Fitting a nanobody to a bacterial carboxymuconolactone decarboxylase

A protein surface made of helices and loops poses a mixed chemical problem. At this site on a bacterial carboxymuconolactone decarboxylase protein, small hydrophobic side chains lie among histidines, charged residues and exposed backbone. A binder has to cover the greasy parts while compensating any polar group that it cuts off from water.

The target sequence: MNAERYERGARMLAAVDGVAGLEVVETLAKSFPDFARYVVEFPFGDIYTREGLGLRERELATVAALCALGNALSQLRVHVHAALHVGCKPGEVVEVVMQMAVYAGFPAALNGLSVVREVFAETGIQLPLD

The starting binder, a 124-residue nanobody: QVQLQESGGGLVQPGSSLRLSCAASGFDFELFEMHWVRQAPGKGPEWVSSIAINNDYANYATSVKGRFSISRDNPSKTLYLQMNSLRPEDSAVYYCAREGSGYKPPSELNFDYRGQGTQVTVSS

The predicted pose of the binder on its target:
């Protein structure tokens, strides 16, 4: 009985990744209903709703973490879109990914920049940035 | 039901300014990226500008960059387009549009709802 937790999470998911995020979770729920609920309730319902960090800062940190992992590029793509959705500037996203060359190495950063280039094309952002 | 209603268009001289408004209802406006699209007579629709769910990031077509400014007021569920230094080639019906699902460039115009439009005519 976690209707409030789920509803809070679903609103936050929509705020972070829009209607597309809700649709992905609905599709996931058809195959893995418990895991879909966990995706909504914990990251978005419990963590992202905390007041200590705004959504822009949370998405930049998430982009950094996923880039540095090196094996989460599909999730990195989602969160580059989410960063733009919550109002991060394209330059901020690029800077975060470039910074990972320092901490995760050039291969991780180059793979991350490839994801950034693809998302920017999907959102109408021209490179190089002005 | 989703409704978008544009207003603020008119007939103006080159170099003038206009401010368009779009009143949104029937959905949680604050959760959606929003866009302006225009269509001149006899031409296909053209994307003009996009804005995040807040006023922290906006994007513009090259043809209007530096002259147009998109903004939103989430409490009043209203989207705006400030158009400065208007040119005859800006003459069009202007529509506000809600971001649709899927990751498509705004130039592909993959929006799920748009309003009826407001006419902007720039002529001497």
């Amino acid at each position: 009985m976690n209707a409030e937790r789920y509803e809070r999470g679903a609103r936050m998911l929509a705020a972070v990744d829009g209607v597309a995020g809700l649709e992905v979770v609905e599709t996931l729920a058809k195959s893995f209903p418990d895991f879909a609920r966990y995706v909504v309730e914990f990251p978005f319902g419990d963590i992202y709703t905390r007041e200590g960090l705004g959504l822009r800062e949370r998405e930049l940190a998430t982009v950094a973490a996923l880039c540095a992992l090196g094996n989460a590029l599909s999730q990195l793509r989602v969160h580059v879109h989410a960063a733009l959705h919550v109002g991060c500037k394209p330059g901020e996203v690029v800077e975060v990914v470039m910074q990972m060359a320092v901490y995760a190495g050039f291969p991780a950063a180059l793979n991350g920049l490839s994801v950034v280039r693809e998302v920017f094309a999907e959102t109408g952002i021209q490179l190089p940035l002005d | 039901q989703v409704q978008l209603q544009e207003s603020g268009g008119g007939l103006v001289q080159p170099g003038s300014s206009l401010r368009l408004s779009c009143a949104a209802s029937g959905f949680d406006f604050e959760l959606f990226e929003m866009h302006w699209v225009r269509q001149a007579p006899g031409k296909g629709p053209e994307w003009v500008s996009s804005i995040a769910i807040n006023n922290d990031y906006a994007n513009y077509a090259t043809s209007v960059k530096g002259r147009f400014s998109i903004s939103r007021d989430n409490p009043s569920k209203t989207l705006y387009l400030q158009m400065n230094s208007l040119r005859p080639e800006d003459s069009a019906v202007y529509y506000c549009a809600r971001e649709g699902s899927g990751y498509k460039p705004p130039s592909e115009l993959n929006f799920d709802y748009r309003g009826q439009g407001t006419q902007v005519t720039v002529s001497s």

Every structure and binding outcome here was computed rather than measured. Residues are numbered sequentially along each chain, not by an antibody scheme. A script chose mutations in the three binding loops, CDR1 to CDR3, and each variant was made from the running best and compared with it.

When Tyr57Asn was introduced into the starting design, predicted binding weakened. The CDR2 tyrosine had rested against the target's Gly87, Lys89, Pro90 and Ile125. Asparagine stayed beside Gly87 and hydrogen-bonded to the backbone of target Leu84 and Cys88, but these bonds apparently could not replace the ring's broad packing.

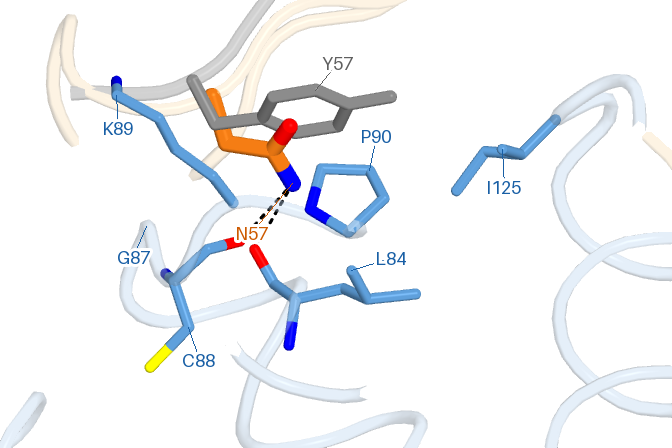
Tyr57Asn, with the old side chain in gray, the new one in orange, and target residues including Leu84, Cys88 and Pro90 in blue. Throughout, dashed lines are the polar contacts of just the one model drawn; the discussion ignores those that don't recur across predictions.

Asn54Gln left the nanobody a weaker predicted binder. Asn54, in CDR2, had hydrogen-bonded to the backbone of target Val86, whereas glutamine found no lasting contact. Both carry an amide, so the extra methylene probably put that group out of position.

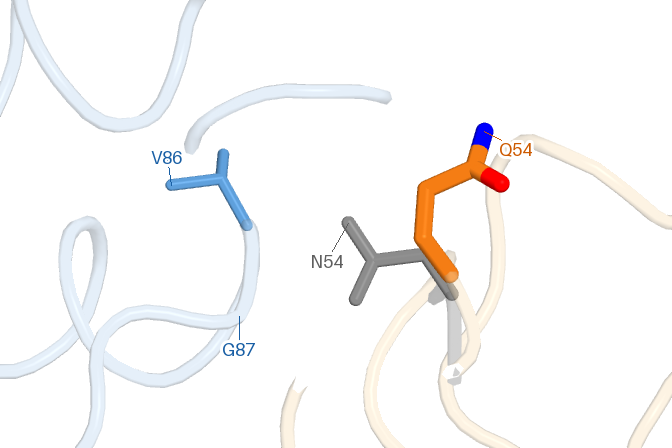
Asn54Gln beside target Val86 and Gly87.

On introducing Leu31Tyr/Asp56Asn, we saw looser predicted binding. In CDR1, tyrosine extended leucine's contact with target Ala15 to Arg11 and Ala14, and its backbone bonded to target His85. In CDR2, asparagine kept target Gly87 but lost target Arg56. Removing a negative charge near that arginine may have hurt, though the pair did not separate the two effects.

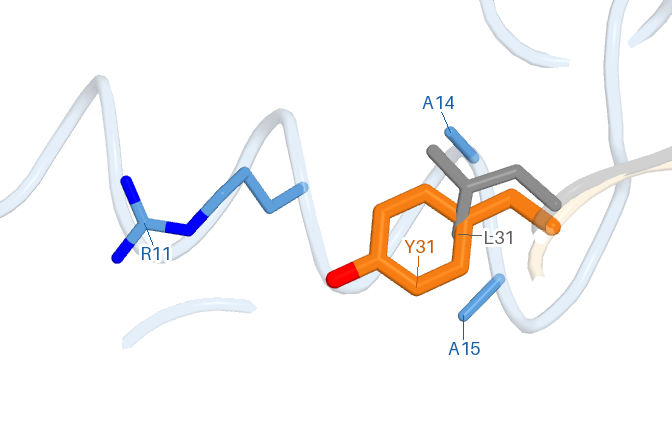
Leu31Tyr with target Arg11, Ala14 and Ala15.

The sequence containing Ser101Gln was predicted to bind more loosely. The CDR3 serine had only grazed target Glu23, while glutamine leaned against target Val19. That added contact did not explain the loss.

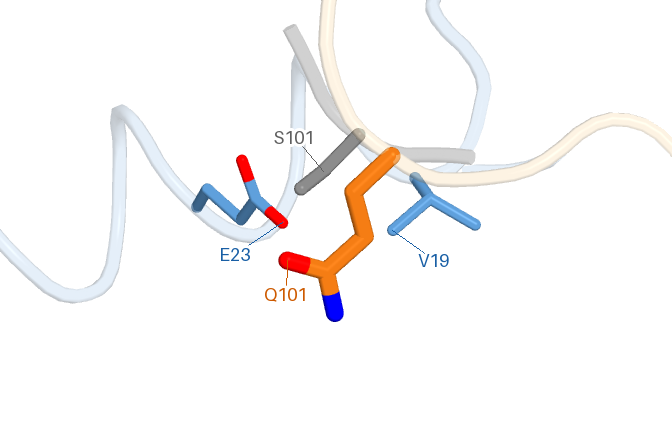
Ser101Gln near target Val19 and Glu23.

When Tyr57Phe was introduced, predicted binding weakened sharply, and the nanobody could no longer be placed reliably. Phenylalanine lacks only the hydroxyl, which suggests that this group mattered, although tyrosine's packing around target Pro90 did not reveal why.

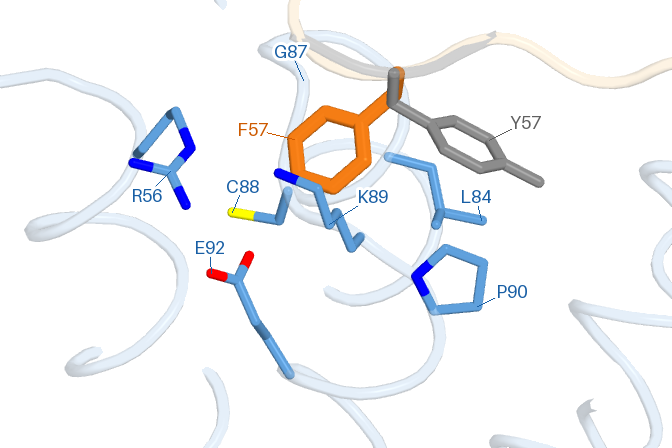
Tyr57Phe laid onto the earlier design's pose, near target Gly87, Lys89 and Pro90.

Asp56Trp left the nanobody about as good a binder in the prediction. Like aspartate, tryptophan lay against target Arg56 and Gly87, and its backbone added a hydrogen bond to target Lys89. A negative charge thus seemed dispensable here, but with no clear gain the starting design remained the running best.

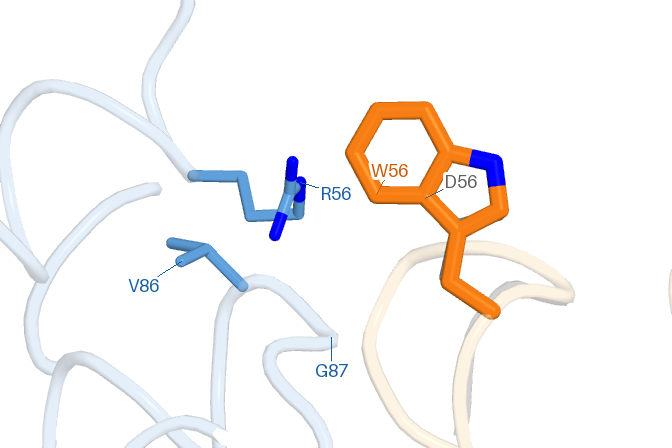
Asp56Trp with target Arg56, Val86 and Gly87.

On introducing Tyr103Trp, we saw tighter predicted binding. The CDR3 tyrosine had hydrogen-bonded to target Asp17 and touched Ala20, His81 and Glu122. Tryptophan gave up the bond, kept the packing and also reached target Arg77 and Val78. Its larger ring plausibly covered this helical surface better, and the variant became the running best.

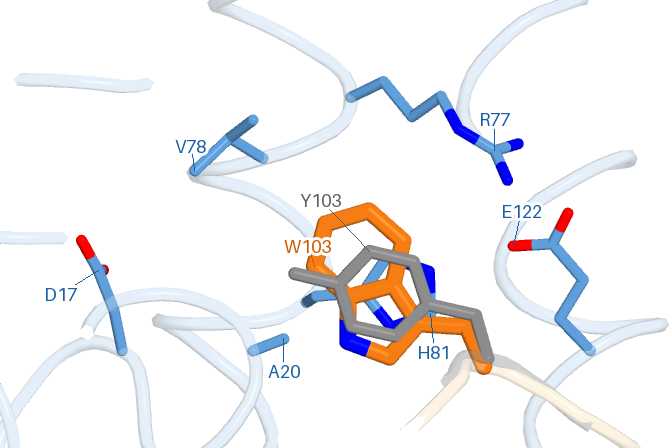
Tyr103Trp among target Asp17, Ala20, Arg77, Val78, His81 and Glu122.

The sequence containing Phe32Ile/Tyr57Asn was predicted to bind far more loosely, with no dependable placement. It removed the CDR1 ring that met target Val19 and the CDR2 ring that met target Gly87, Pro90 and Ile125. Tyr57Asn had already hurt alone, but the share due to Phe32Ile remained unknown.

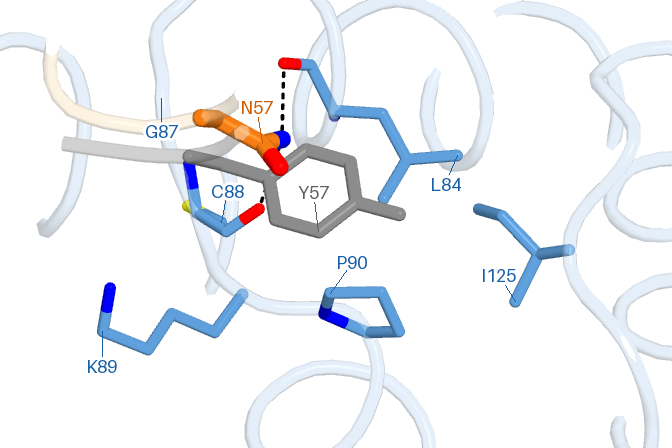
Tyr57Asn with target Gly87, Pro90 and Ile125.

When Tyr57Val was introduced into the running best, modelled binding weakened greatly, and the arrangement of the complex became uncertain. Valine is hydrophobic but short and branched, and probably could not span target Gly87, Pro90 and Ile125 as tyrosine had.

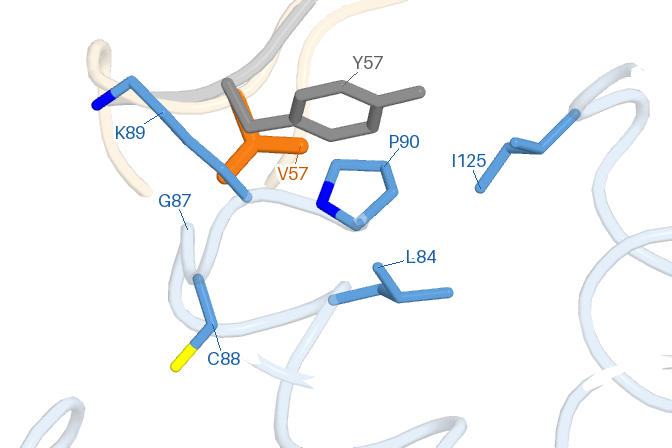
Tyr57Val laid onto the earlier design's pose, beside target Gly87, Pro90 and Ile125.

Tyr57Gln left the nanobody a much weaker predicted binder, again without a trustworthy structure. Glutamine offers length and polarity but no ring. Taken together, the replacements suggested that this patch suited tyrosine's combination of a flat ring and a polar tip.

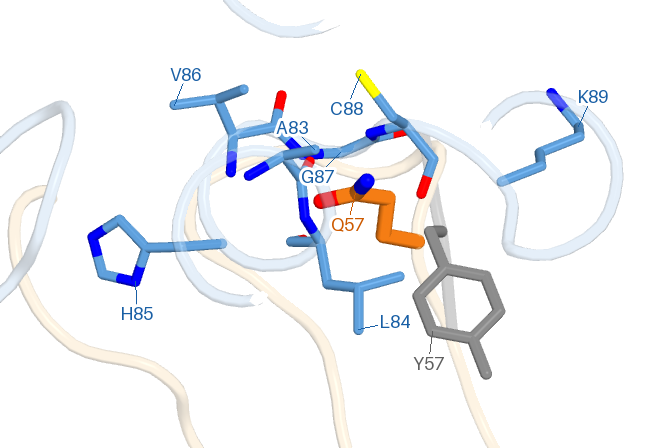
Tyr57Gln laid onto the earlier design's pose, along target Ala83 to Lys89.

On introducing Asp56Thr, we saw looser computed binding. Threonine retained the contacts with target Arg56 and Gly87 and even hydrogen-bonded to the Gly87 backbone. The contacts did not account for the decline, and lost charge alone was a poor explanation, since neutral tryptophan had been tolerated.

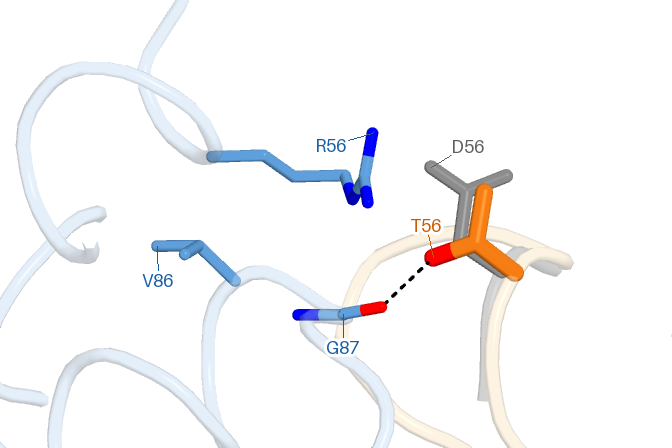
Asp56Thr with target Arg56, Val86 and Gly87.

The sequence containing Lys104Asn/Pro106Asn was predicted to bind much more loosely and could not be positioned with confidence. In CDR3, Lys104 had only brushed target Glu122, while Pro106 had sat against target Thr123 and Gly124. Losing proline's rigidity might have unsettled the loop, but either mutation could have been responsible.

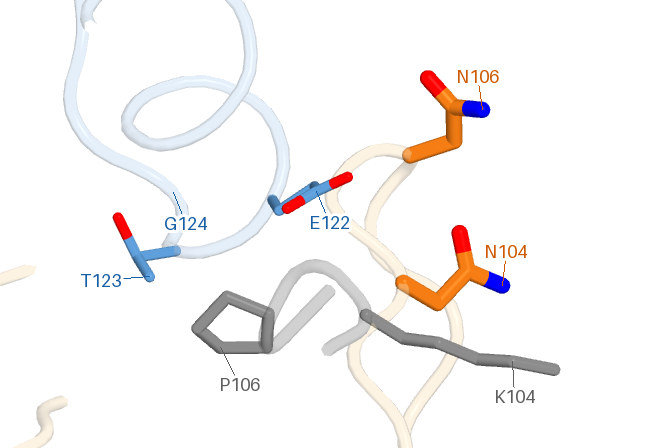
Lys104Asn/Pro106Asn laid onto the earlier design's pose, near target Glu122, Thr123 and Gly124.

When Glu33Met was introduced, predicted binding improved. The CDR1 glutamate had both touched and hydrogen-bonded to target His85, and methionine kept only the packing. A flexible, neutral side chain may have covered the histidine without the cost of stripping water from a carboxylate. Elsewhere, binder Leu31 gained target Arg11, and binder Asp56 lost target Arg56. Met33 joined Trp103 in the running best.

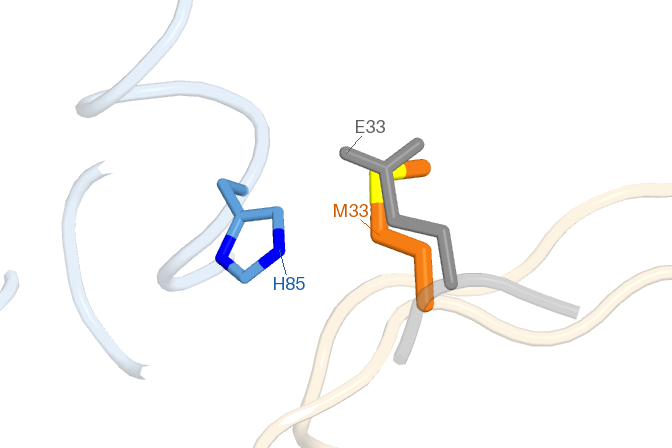
Glu33Met beside target His85.

Gly100Val left the nanobody a far weaker predicted binder. The CDR3 glycine had skimmed target Val19, and valine made no persistent contact. Binder Trp103 gained a hydrogen bond to target His81, while binder Leu31 lost target Arg11. These shifts hardly explained so large a drop, so perhaps the loop needed a backbone shape that glycine adopts more easily.

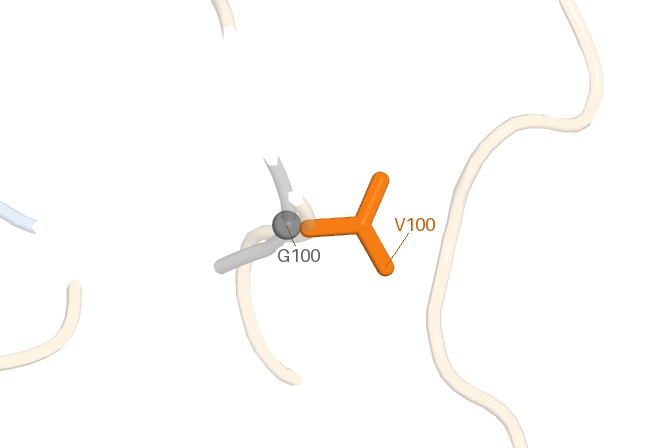
Gly100Val, with no target residue close enough to be drawn.

On introducing Asp56Gly/Pro106Tyr, we saw tighter predicted binding. Gly56 gave up packing against target Gly87 but kept a backbone bond to target Lys89. Tyr106 still touched target Thr123 and added a backbone-to-backbone hydrogen bond with target Glu122, possibly using the amide hydrogen that proline lacks. Nearby, binder Trp47 met target Gly124 and binder Asn59 bonded to the backbone of target Thr123, although binder Trp103 lost target Glu122. Neither mutation could be credited alone, and both were carried forward.

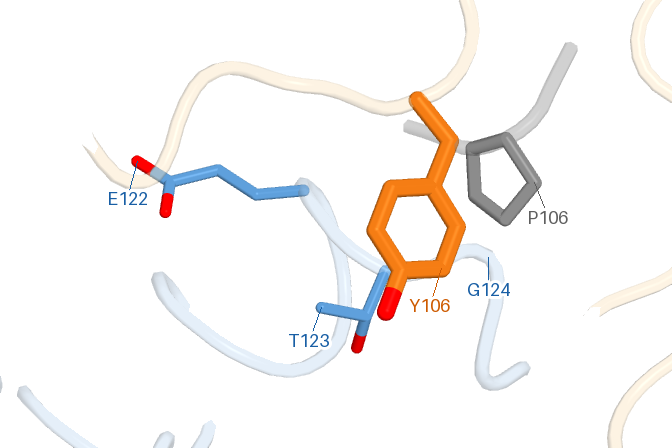
Pro106Tyr with target Glu122, Thr123 and Gly124.

The sequence containing Asn54Asp/Ser101Asp was predicted to bind more loosely. Asp54, lacking asparagine's side-chain hydrogen donor, lost the bond to the backbone of target Val86. Ser101 had by now formed a hydrogen bond to target Glu23, and aspartate instead put a negative charge beside that glutamate while also touching target Val19. Either change could have contributed.

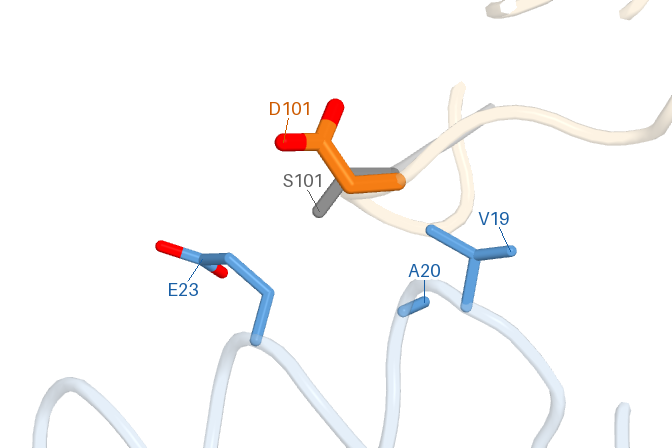
Ser101Asp near target Val19, Ala20 and Glu23.

When Leu31Tyr was introduced alone, predicted binding was essentially unchanged, and leucine stayed. Both side chains covered target Arg11, Ala14 and Ala15. Binder Phe32 gained target Leu22, but binder Asp28 and Glu30 lost their salt bridges to target Arg11, perhaps an even trade. This cast suspicion on Asp56Asn in the earlier pair, although the background had since changed.

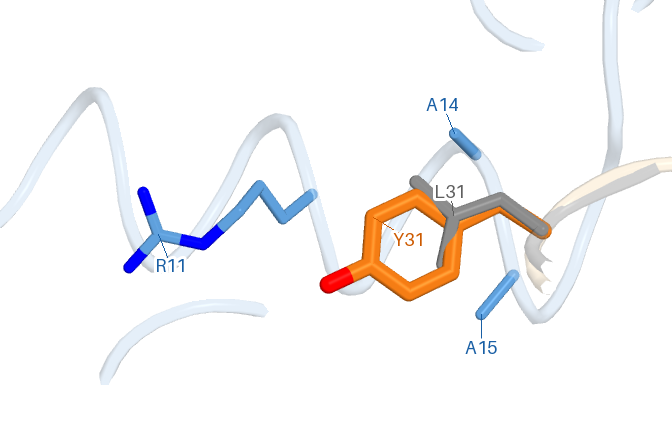
Leu31Tyr beside target Arg11, Ala14 and Ala15.

Met33Ile left the nanobody a much weaker predicted binder. Isoleucine still touched target His85, but its neighbours shifted. Despite some new contacts, binder Leu31 lost target Ala14, binder Ile53 lost target Ala15, and binder Glu99 lost its bond to the backbone of target Val19. Unlike glutamate and methionine, isoleucine branches next to the backbone, which may have disturbed the fit.

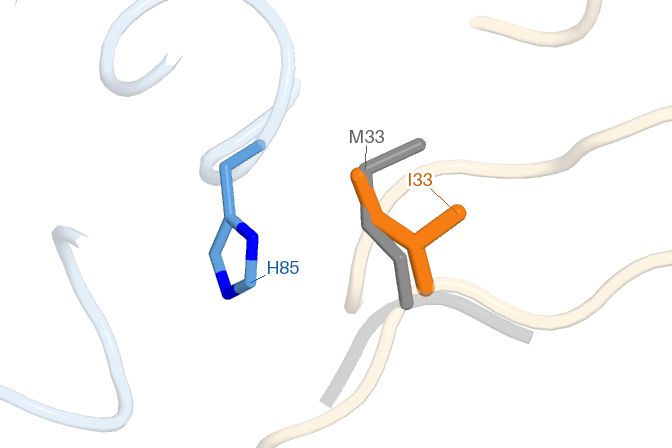
Met33Ile beside target His85.

The best design overall carried Glu33Met/Asp56Gly/Tyr103Trp/Pro106Tyr. It was predicted to bind far better than the start, with a confidently modelled interface.

Its sequence: QVQLQESGGGLVQPGSSLRLSCAASGFDFELFMMHWVRQAPGKGPEWVSSIAINNGYANYATSVKGRFSISRDNPSKTLYLQMNSLRPEDSAVYYCAREGSGWKPYSELNFDYRGQGTQVTVSS

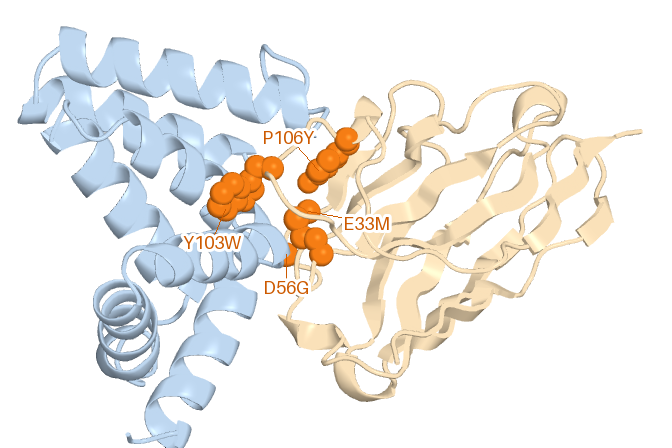
The whole final complex, with the target in pale blue, the binder in pale orange and the side chains that differ from the start as orange spheres.

The predictions favor a binder that covers this target's histidines with large, neutral side chains: methionine at position 33 against target His85, and tryptophan at 103 across target His81, Val78, Ala20, Gly21 and Val24. They favor tyrosine at 57 against target Leu84, Gly87, Pro90 and Ile125, where every replacement tried did worse. Position 31 accepts leucine or tyrosine over target Arg11, Ala14 and Ala15.

Around that packing, the favored design bonds to the target's backbone through binder Ile53, Asn54, Asn59 and Glu99, and through Gly56 and Tyr106, which are supported only as a pair. It also sets acidic residues at 28 and 30 beside target Arg11, and a small, neutral serine at 101 beside target Glu23.

The predictions argue against isoleucine at 33, threonine at 56 and valine at 100, all branched next to the backbone, and against lengthening 54 or 101 to glutamine. Aspartates at 54 and 101 together, and asparagines at 104 and 106 together, are also disfavored. An extra hydrogen bond is not enough reason to keep a mutation here, since several variants gained one and still lost predicted affinity.